Target, a bacterial HPt domain-containing protein: MTEAYRQELKSYLFSRFNLSDEQMNRMLPELLATLGRYMTNLEEKLKEGDLEQLGRAGHTMKGALLNLGLSQCAEIAYQIEIKGKSGAVDADFTGMVDSMRRLIDNYLE

Starting binder, a nanobody: QVQLVESGGGLVQAGGSLRLSCAASGFTYKIPIMAWYRQAPGKEREWVAAISSKKGDTKYADSVKGRFTISRDNAKNTVYLQMNSLKPEDTAVYYCYVQSYGRYWGQGTQVTVSA

This is the structural model for those sequences.
């Protein structure tokens, strides 16, 4: 993760939760590890082929992304949620999950 | 090796019927979505119908609603397209499409509907 991405997250966490720099340095690795687990789970649900469960994984991912201020990524997670839960067979779930992985990897590396 | 093998295409008179099949093999992961697309000469490939692994989750393009029926046999990983009341504008190469932790296309089968 570049320093620019790190400062983006820290600035949001300060403005949203009023966290000190020490608190952010302790919490940010845990929040990112949680995000990484949720991303892996999203990919696992795609592999399992259960669209409803994929949609529920999208919901969980959306919550974690909003807590980090990643609203554009959260919009993709929201689309996975609503289309998965409704069984939207014409949706490109593979493309949406791949796009999410590419964006999230900017913060997890 | 992932394979999608379409069959059932051919030449038919307007008002006739055809049934397409696509057998999917070599997939490591489950296949949540199977679909049919078509491409007429000089046109872009367009979506026709899709079906989930869960029975009853289907969707159709407006141009084929009421005439085409998509179905699948999950045990055989095979998708079917029953095409009834065929029209000359249904003439196209029909492609099998699979989403399974990736996007996969068949090589296509020609359907020709004569007036």
């Amino acid at each position: 993760m570049t320093e620019a991405y790190r400062q983006e997250l820290k600035s949001y966490l300060f403005s949203r939760f009023n966290l000190s720099d020490e608190q952010m340095n302790r919490m940010l690795p845990e929040l990112l590890a949680t995000l990484g687990r949720y991303m892996t789970n999203l990919e696992e649900k795609l592999k399992e082929g259960d669209l409803e469960q994929l949609g529920r994984a999208g919901h969980t991912m959306k919550g974690a992304l909003l807590n980090l201020g990643l609203s554009q990524c959260a919009e993709i997670a929201y689309q996975i949620e609503i289309k998965g839960k409704s069984g939207a067979v014409d949706a490109d779930f593979t493309g949406m999950v791949d796009s999410m992985r590419r964006l999230i990897d900017n913060y997890l590396e | 090796q992932v394979q999608l093998v379409e069959s059932g295409g051919g030449l038919v008179q307007a008002g006739g019927s055809l049934r397409l099949s696509c057998a999917a093999s070599g997939f490591t992961y489950k296949i949540p979505i199977m679909a049919w697309y078509r491409q007429a000469p000089g046109k872009e490939r367009e979506w026709v119908a899709a079906i989930s692994s869960k029975k009853g989750d289907t969707k159709y393009a407006d141009s084929v609603k009421g005439r085409f029926t998509i179905s699948r046999d999950n045990a055989k990983n095979t998708v079917y397209l029953q095409m009834n009341s065929l029209k000359p504008e249904d003439t196209a190469v029909y492609y099998c499409y699979v989403q399974s932790y990736g996007r996969y296309w068949g090589q296509g089968t020609q359907v020709t509907v004569s007036a």

The site spans target residues E43 to L54 and G87 to G95, both part helix and part loop, where hydrophobic L46, L51, V89 and F93 lie among mostly acidic neighbours. Numbering is sequential along each chain and follows no antibody scheme. All structures and binding effects here are computed, and would need experiments to confirm them. Each trial edits the binder and is compared with the parent, the best design so far.

## Trial 1: K30Y

Problem: Binder K30, in CDR1, rests against target E48. If I introduce K30Y, does predicted binding go down?

Solution: Yes, it drops. The variant cannot be placed confidently, so its contacts are unknown. A positive side chain may suit acidic E48 better than a neutral ring.

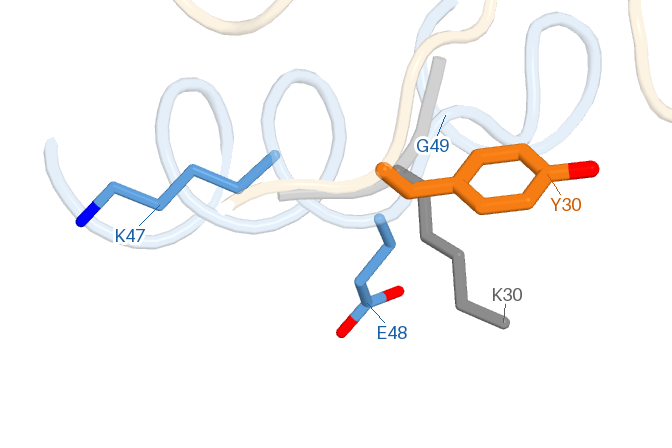
K30Y, with the old side chain in gray, the new one in orange and target K47, E48 and G49 in blue. These views use one predicted model apiece and draw its polar contacts as dashes; a bond that most other predictions lack is treated as absent in the text.

## Trial 2: Y29K/S52R

Problem: Binder Y29 (CDR1) lies against target K47, while binder S52 (CDR2) grazes target L51 and V89. Is Y29K/S52R expected to enhance or reduce affinity?

Solution: It is expected to reduce it greatly, and no reliable pose emerges. Lysine could repel K47 and arginine could crowd the hydrophobic patch, but neither edit is tested alone.

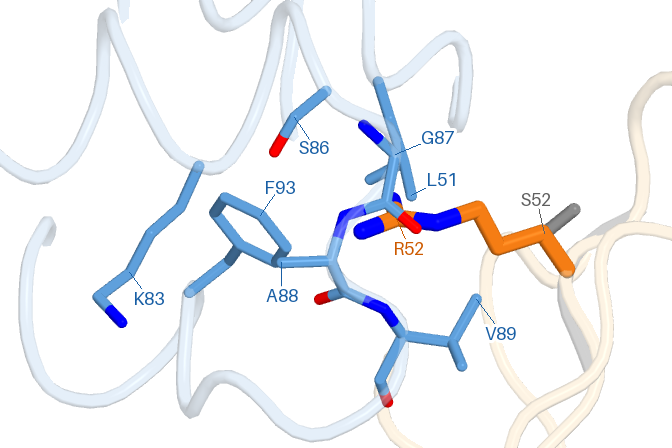
S52R, laid onto the parent's pose, near target L51, G87, V89 and F93.

## Trial 3: Y97H

Problem: Binder Y97, in CDR3, just reaches target D92. In the model, does Y97H tighten or loosen the complex?

Solution: It loosens the modelled complex and leaves the pose uncertain. So faint a contact does not explain the loss.

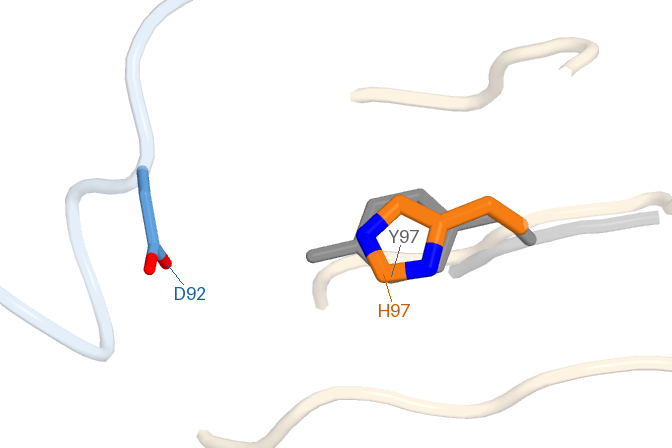
Y97H beside target D92.

## Trial 4: S52G

Problem: Binder S52 sits at the edge of target L51 and V89. If I introduce S52G, does predicted binding go down?

Solution: Yes, it drops, with no dependable structure to inspect. Glycine may make CDR2 too flexible.

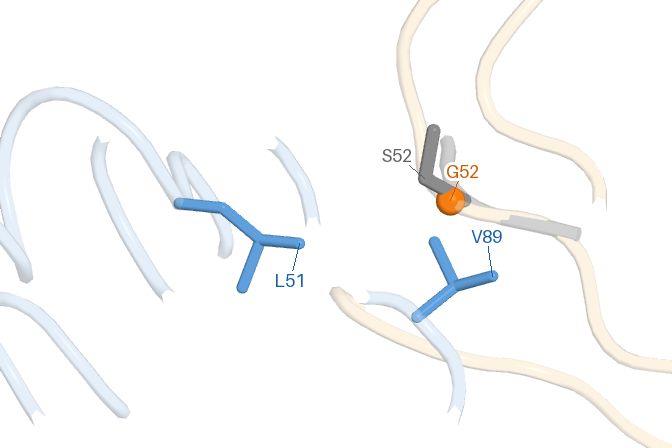
S52G with target L51 and V89.

## Trial 5: G102Y

Problem: Binder G102, in CDR3, brushes target T94. Is G102Y expected to enhance or reduce affinity?

Solution: It is expected to enhance it, and the edit is carried forward. The tyrosine itself hardly meets T94, but the backbone of binder S100 now hydrogen-bonds to that residue. Binder Y101 trades target L46 for E43, and binder K30 leaves target E48. Replacing glycine may settle CDR3 into a more useful shape.

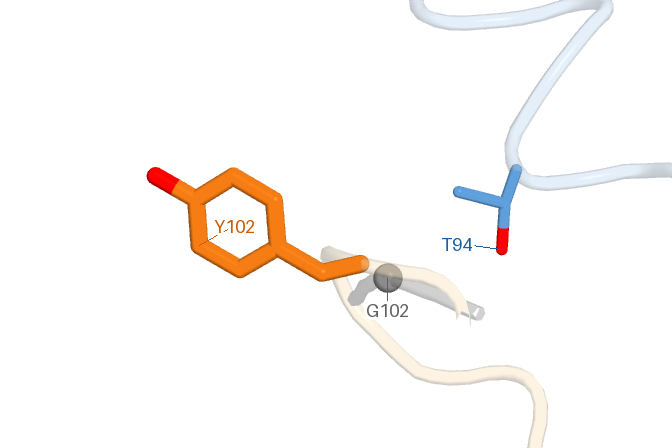
G102Y beside target T94.

## Trial 6: Y29L

Problem: In this parent, binder Y29 contacts target K47 and E48. Does Y29L tighten or loosen the modelled complex?

Solution: Neither; it is about unchanged, and the parent stays. Leucine keeps only the K47 contact, suggesting that nonpolar bulk against the lysine's carbon chain is enough.

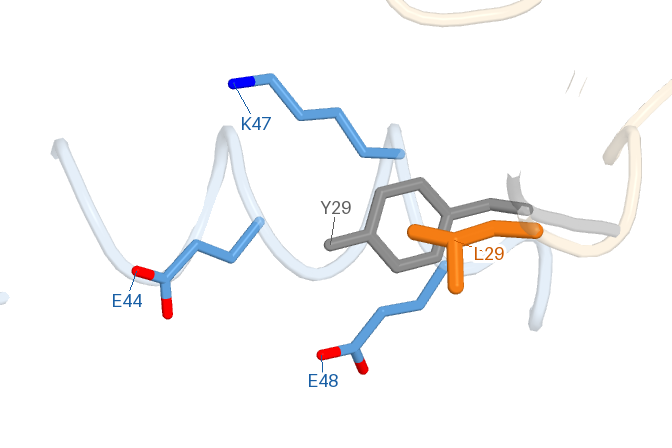
Y29L with target E44, K47 and E48.

## Trial 7: Y29D

Problem: Binder Y29 still lies against target K47 and E48. If I introduce Y29D, does predicted binding go down?

Solution: Yes, it drops. Aspartate touches only E48, where like charges probably repel. Binder I33 and Y101 lose target L51 and K47 respectively, and gains elsewhere, including a hydrogen bond from binder K54 to the target K85 backbone, do not compensate.

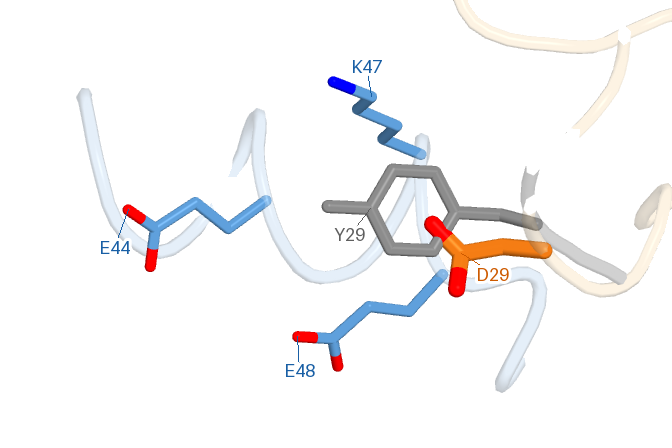
Y29D with target E44, K47 and E48.

## Trial 8: Y101F

Problem: Binder Y101, in CDR3, leans on target E43 and K47. Is Y101F expected to enhance or reduce affinity?

Solution: It is expected to enhance it, and joins G102Y in the parent. Phenylalanine keeps both contacts and adds target L46, perhaps because a ring without a hydroxyl sits more easily on nonpolar surface. Binder K30 regains target E48 and forms a backbone-to-backbone hydrogen bond with target K47, while binder P32 meets target L51.

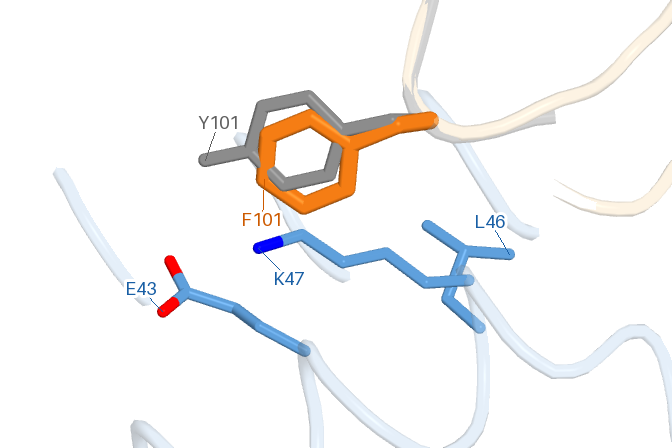
Y101F with target E43, L46 and K47.

## Trial 9: A50S

Problem: Binder A50, in CDR2, sits against target V89. In the model, does A50S tighten or loosen the complex?

Solution: It loosens the modelled complex severely, leaving no trustworthy pose. A hydroxyl pressed against valine would probably lose its water without finding a new hydrogen-bond partner.

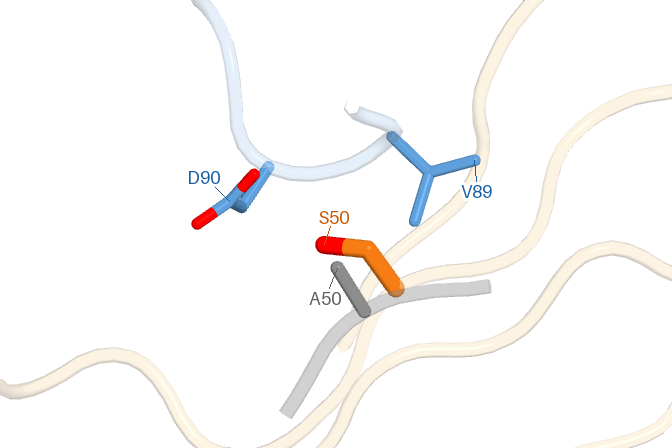
A50S with target V89 and D90.

## Trial 10: F101M

Problem: Binder F101 covers target E43, L46 and K47. If I introduce F101M, does predicted binding go down?

Solution: Yes, it drops. Methionine reaches the same residues, but binder P32 loses target L51 and binder K54 loses its salt bridge to target D50. A rigid ring may position the binder better than a flexible chain.

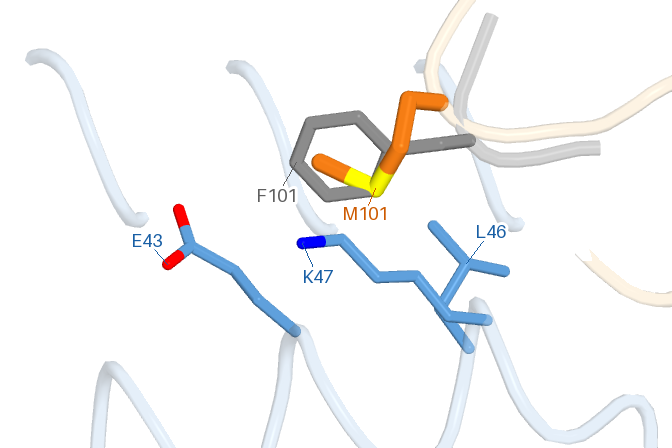
F101M with target E43, L46 and K47.

## Trial 11: P32I/I51V

Problem: Binder P32 (CDR1) contacts target G49 and L51, and binder I51 (CDR2) skims target V89. Is P32I/I51V expected to enhance or reduce affinity?

Solution: It is expected to do neither, so the parent stays. Binder I32 meets target L46 and L51, binder V51 remains marginal, and binder R103 settles against target D92. However, binder I33 loses target L51, and binder S53 loses its hydrogen bond to the target G49 backbone. Gains and losses may cancel.

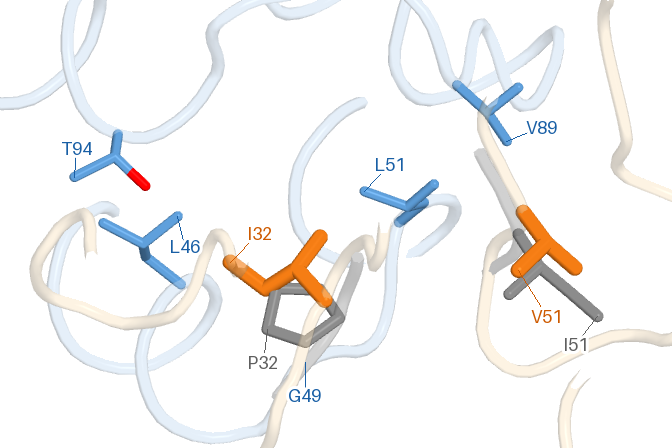
P32I/I51V with target L46, G49, L51, V89 and T94.

## Trial 12: D57N

Problem: Binder D57, in CDR2, lightly touches target G87 and V89. Does D57N tighten or loosen the modelled complex?

Solution: It loosens it. Asparagine hydrogen-bonds to the G87 backbone, but binder K54 loses its salt bridge to target D50 and binder F101 leaves target L46. These losses appear to outweigh the new bond.

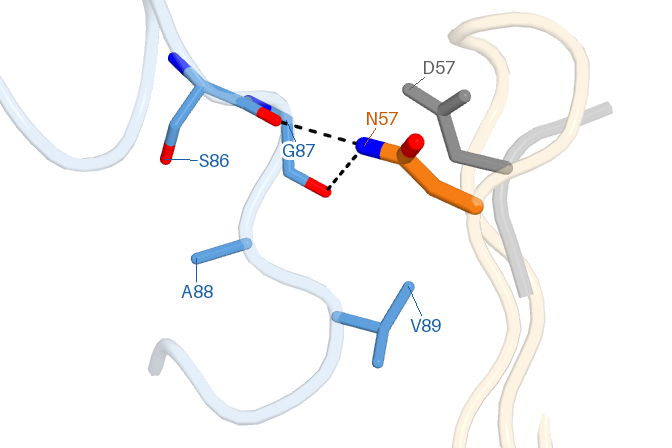
D57N with target S86, G87, A88 and V89.

## Trial 13: Y29S/S53N

Problem: Binder Y29 rests on target K47, and binder S53 (CDR2) hydrogen-bonds to the target G49 backbone. If I introduce Y29S/S53N, does predicted binding go down?

Solution: Yes, it drops sharply. Binder S29 bonds to the target K47 backbone and touches E48, and binder N53 keeps the G49 bond. Yet binder K30 loses its hold on target K47 and E48, and binder K54 its salt bridge to target D50. Either edit could be displacing these neighbours.

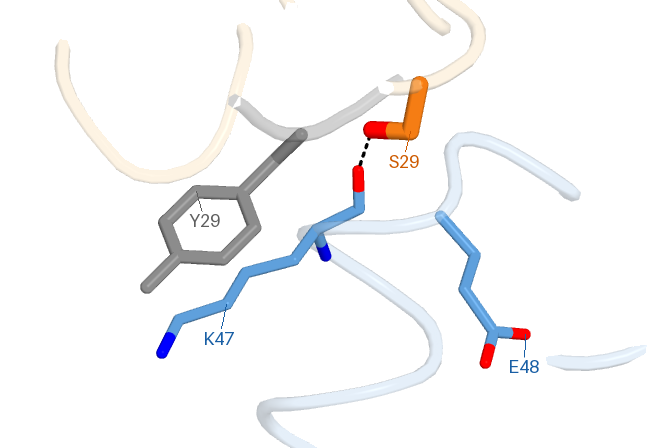
Y29S with target K47 and E48, the old binder laid onto the new pose.

## Trial 14: I51L

Problem: Binder I51 makes only glancing contact with target V89. Is I51L expected to enhance or reduce affinity?

Solution: It is expected to do neither, and is not kept. Leucine is just as peripheral, so a similar hydrophobic side chain probably serves equally well.

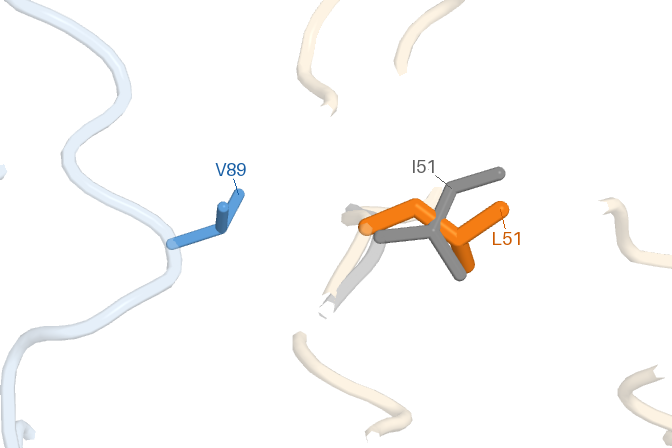
I51L beside target V89.

## Trial 15: Y102W

Problem: Binder Y102 grazes target T94. In the model, does Y102W tighten or loosen the complex?

Solution: It loosens the modelled complex greatly. Tryptophan also only grazes T94, while binder P32 and F101 lose target L51 and L46 respectively. The larger ring may disturb how the loops sit.

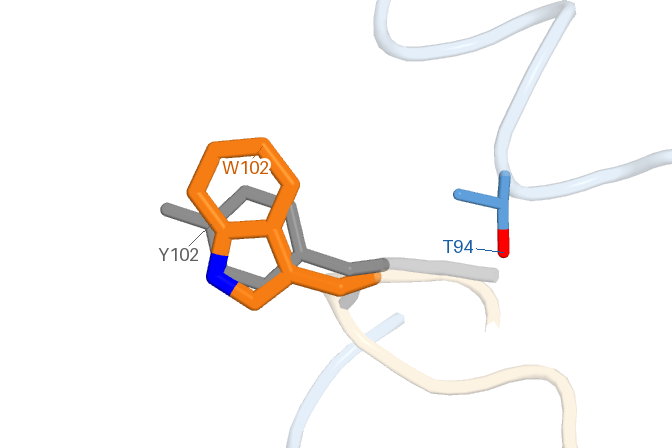
Y102W beside target T94.

## Trial 16: T58V

Problem: Binder T58, in CDR2, scarcely reaches target V89. If I introduce T58V, does predicted binding go down?

Solution: Yes, it drops. The local contact is unchanged and does not explain this. Binder K30 loses target K47 and E48, and binder P32 loses target L51, suggesting an indirect shift in the pose.

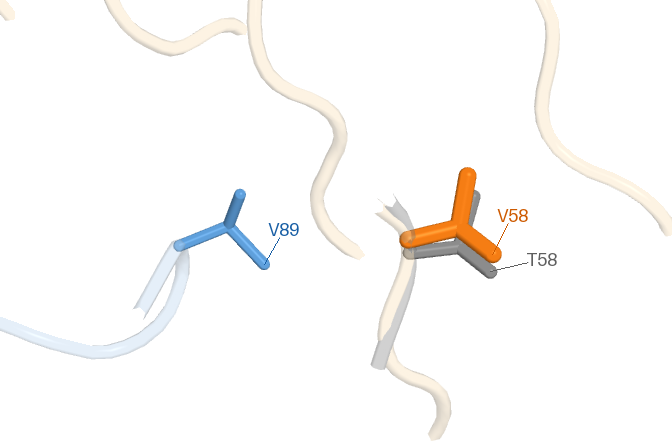
T58V beside target V89.

## Trial 17: F101D

Problem: Binder F101 lies across target E43, L46 and K47. Is F101D expected to enhance or reduce affinity?

Solution: It is expected to reduce it. Aspartate retains only K47, and binder K30 and P32 lose the same contacts as with T58V. A short acid probably cannot cover L46 and may be repelled by E43.

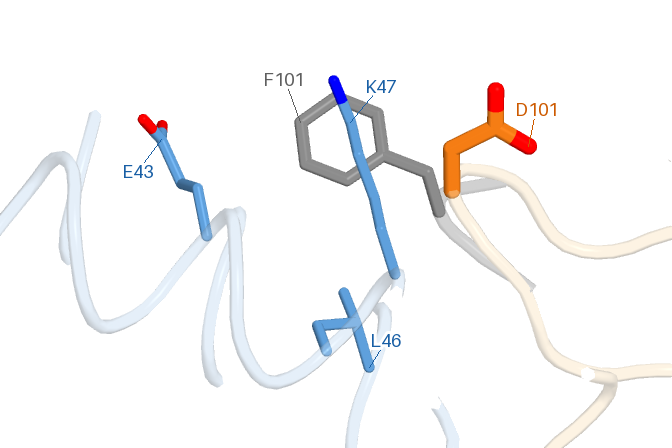
F101D with target E43, L46 and K47.

## Trial 18: K59F

Problem: Binder K59, in CDR2, lies against target D90 and forms a salt bridge with it. Does K59F tighten or loosen the modelled complex?

Solution: It loosens it greatly, and the binder has no reliable placement. The likely cause is that phenylalanine cannot pair with the charge on D90.

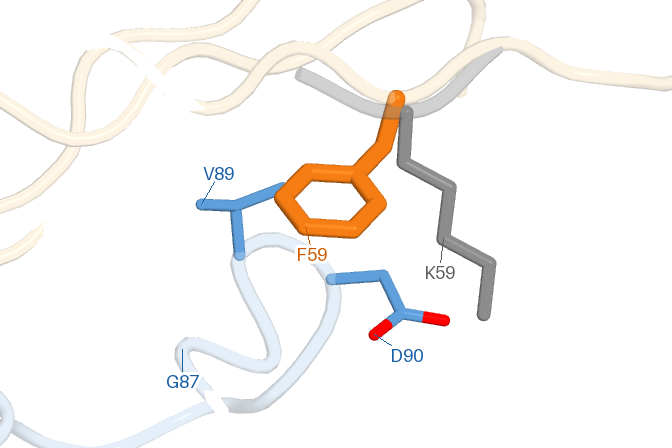
K59F, laid onto the parent's pose, with target G87, V89 and D90.

## Trial 19: P32L/D57Y

Problem: Binder P32 rests on target G49 and L51, while binder D57 brushes target G87 and V89. If I introduce P32L/D57Y, does predicted binding go down?

Solution: No, it goes up greatly, and both edits are kept. Binder L32 spans target G49, D50, L51 and F93. Binder Y57 lies against target E52 and G87 and hydrogen-bonds to E52. Binder S52, K55 and R103 gain packing against target L51, E52 and D92 respectively, though binder I33 leaves L51. Fuller hydrophobic coverage and the removal of an acid near E52 may both help, but their shares cannot be separated.

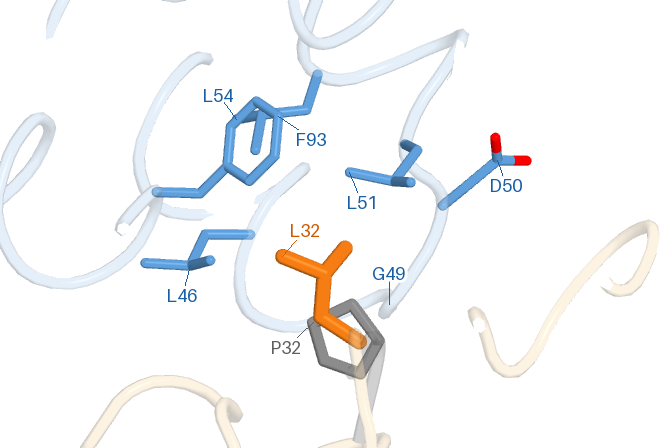
P32L with target L46, G49, D50, L51, L54 and F93.

## What this target wants

The best design carries P32L/D57Y/Y101F/G102Y and is predicted to bind far better than the starting nanobody.

Its sequence: QVQLVESGGGLVQAGGSLRLSCAASGFTYKILIMAWYRQAPGKEREWVAAISSKKGYTKYADSVKGRFTISRDNAKNTVYLQMNSLKPEDTAVYYCYVQSFYRYWGQGTQVTVSA

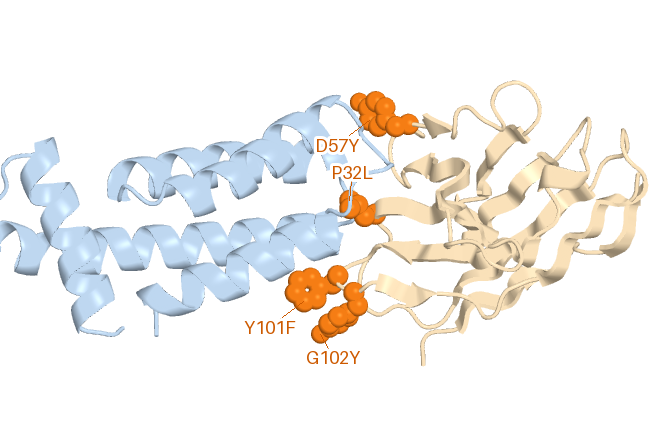
The final complex, with the target in pale blue, the binder in pale orange and the side chains that differ from the start as orange spheres.

The predictions favor nonpolar binder side chains over the target's hydrophobic residues: L32 on L51 and F93, I33 on V89 and F93, a small A50 on V89, and F101 on L46, where phenylalanine outperforms tyrosine, methionine and aspartate. Binder position 29 accepts tyrosine or leucine against target K47.

Around that core, they favor positive charges, with binder K54, K55, K59 and R103 pairing with target D50, E52, D90 and D92 respectively, and binder K30 beside target E48. Binder Q99 and S100 supply hydrogen bonds around target T94. Tyrosine is preferred to glycine or tryptophan at binder position 102, and is favored at 57 in combination with L32.

The predictions disfavor acids at binder positions 29 and 101, a hydroxyl at 50, glycine at 52, and the aromatic replacements tried for K30 and K59. Even binder residues with little direct contact, such as T58 and Y97, call for care, since modest edits there weaken computed binding.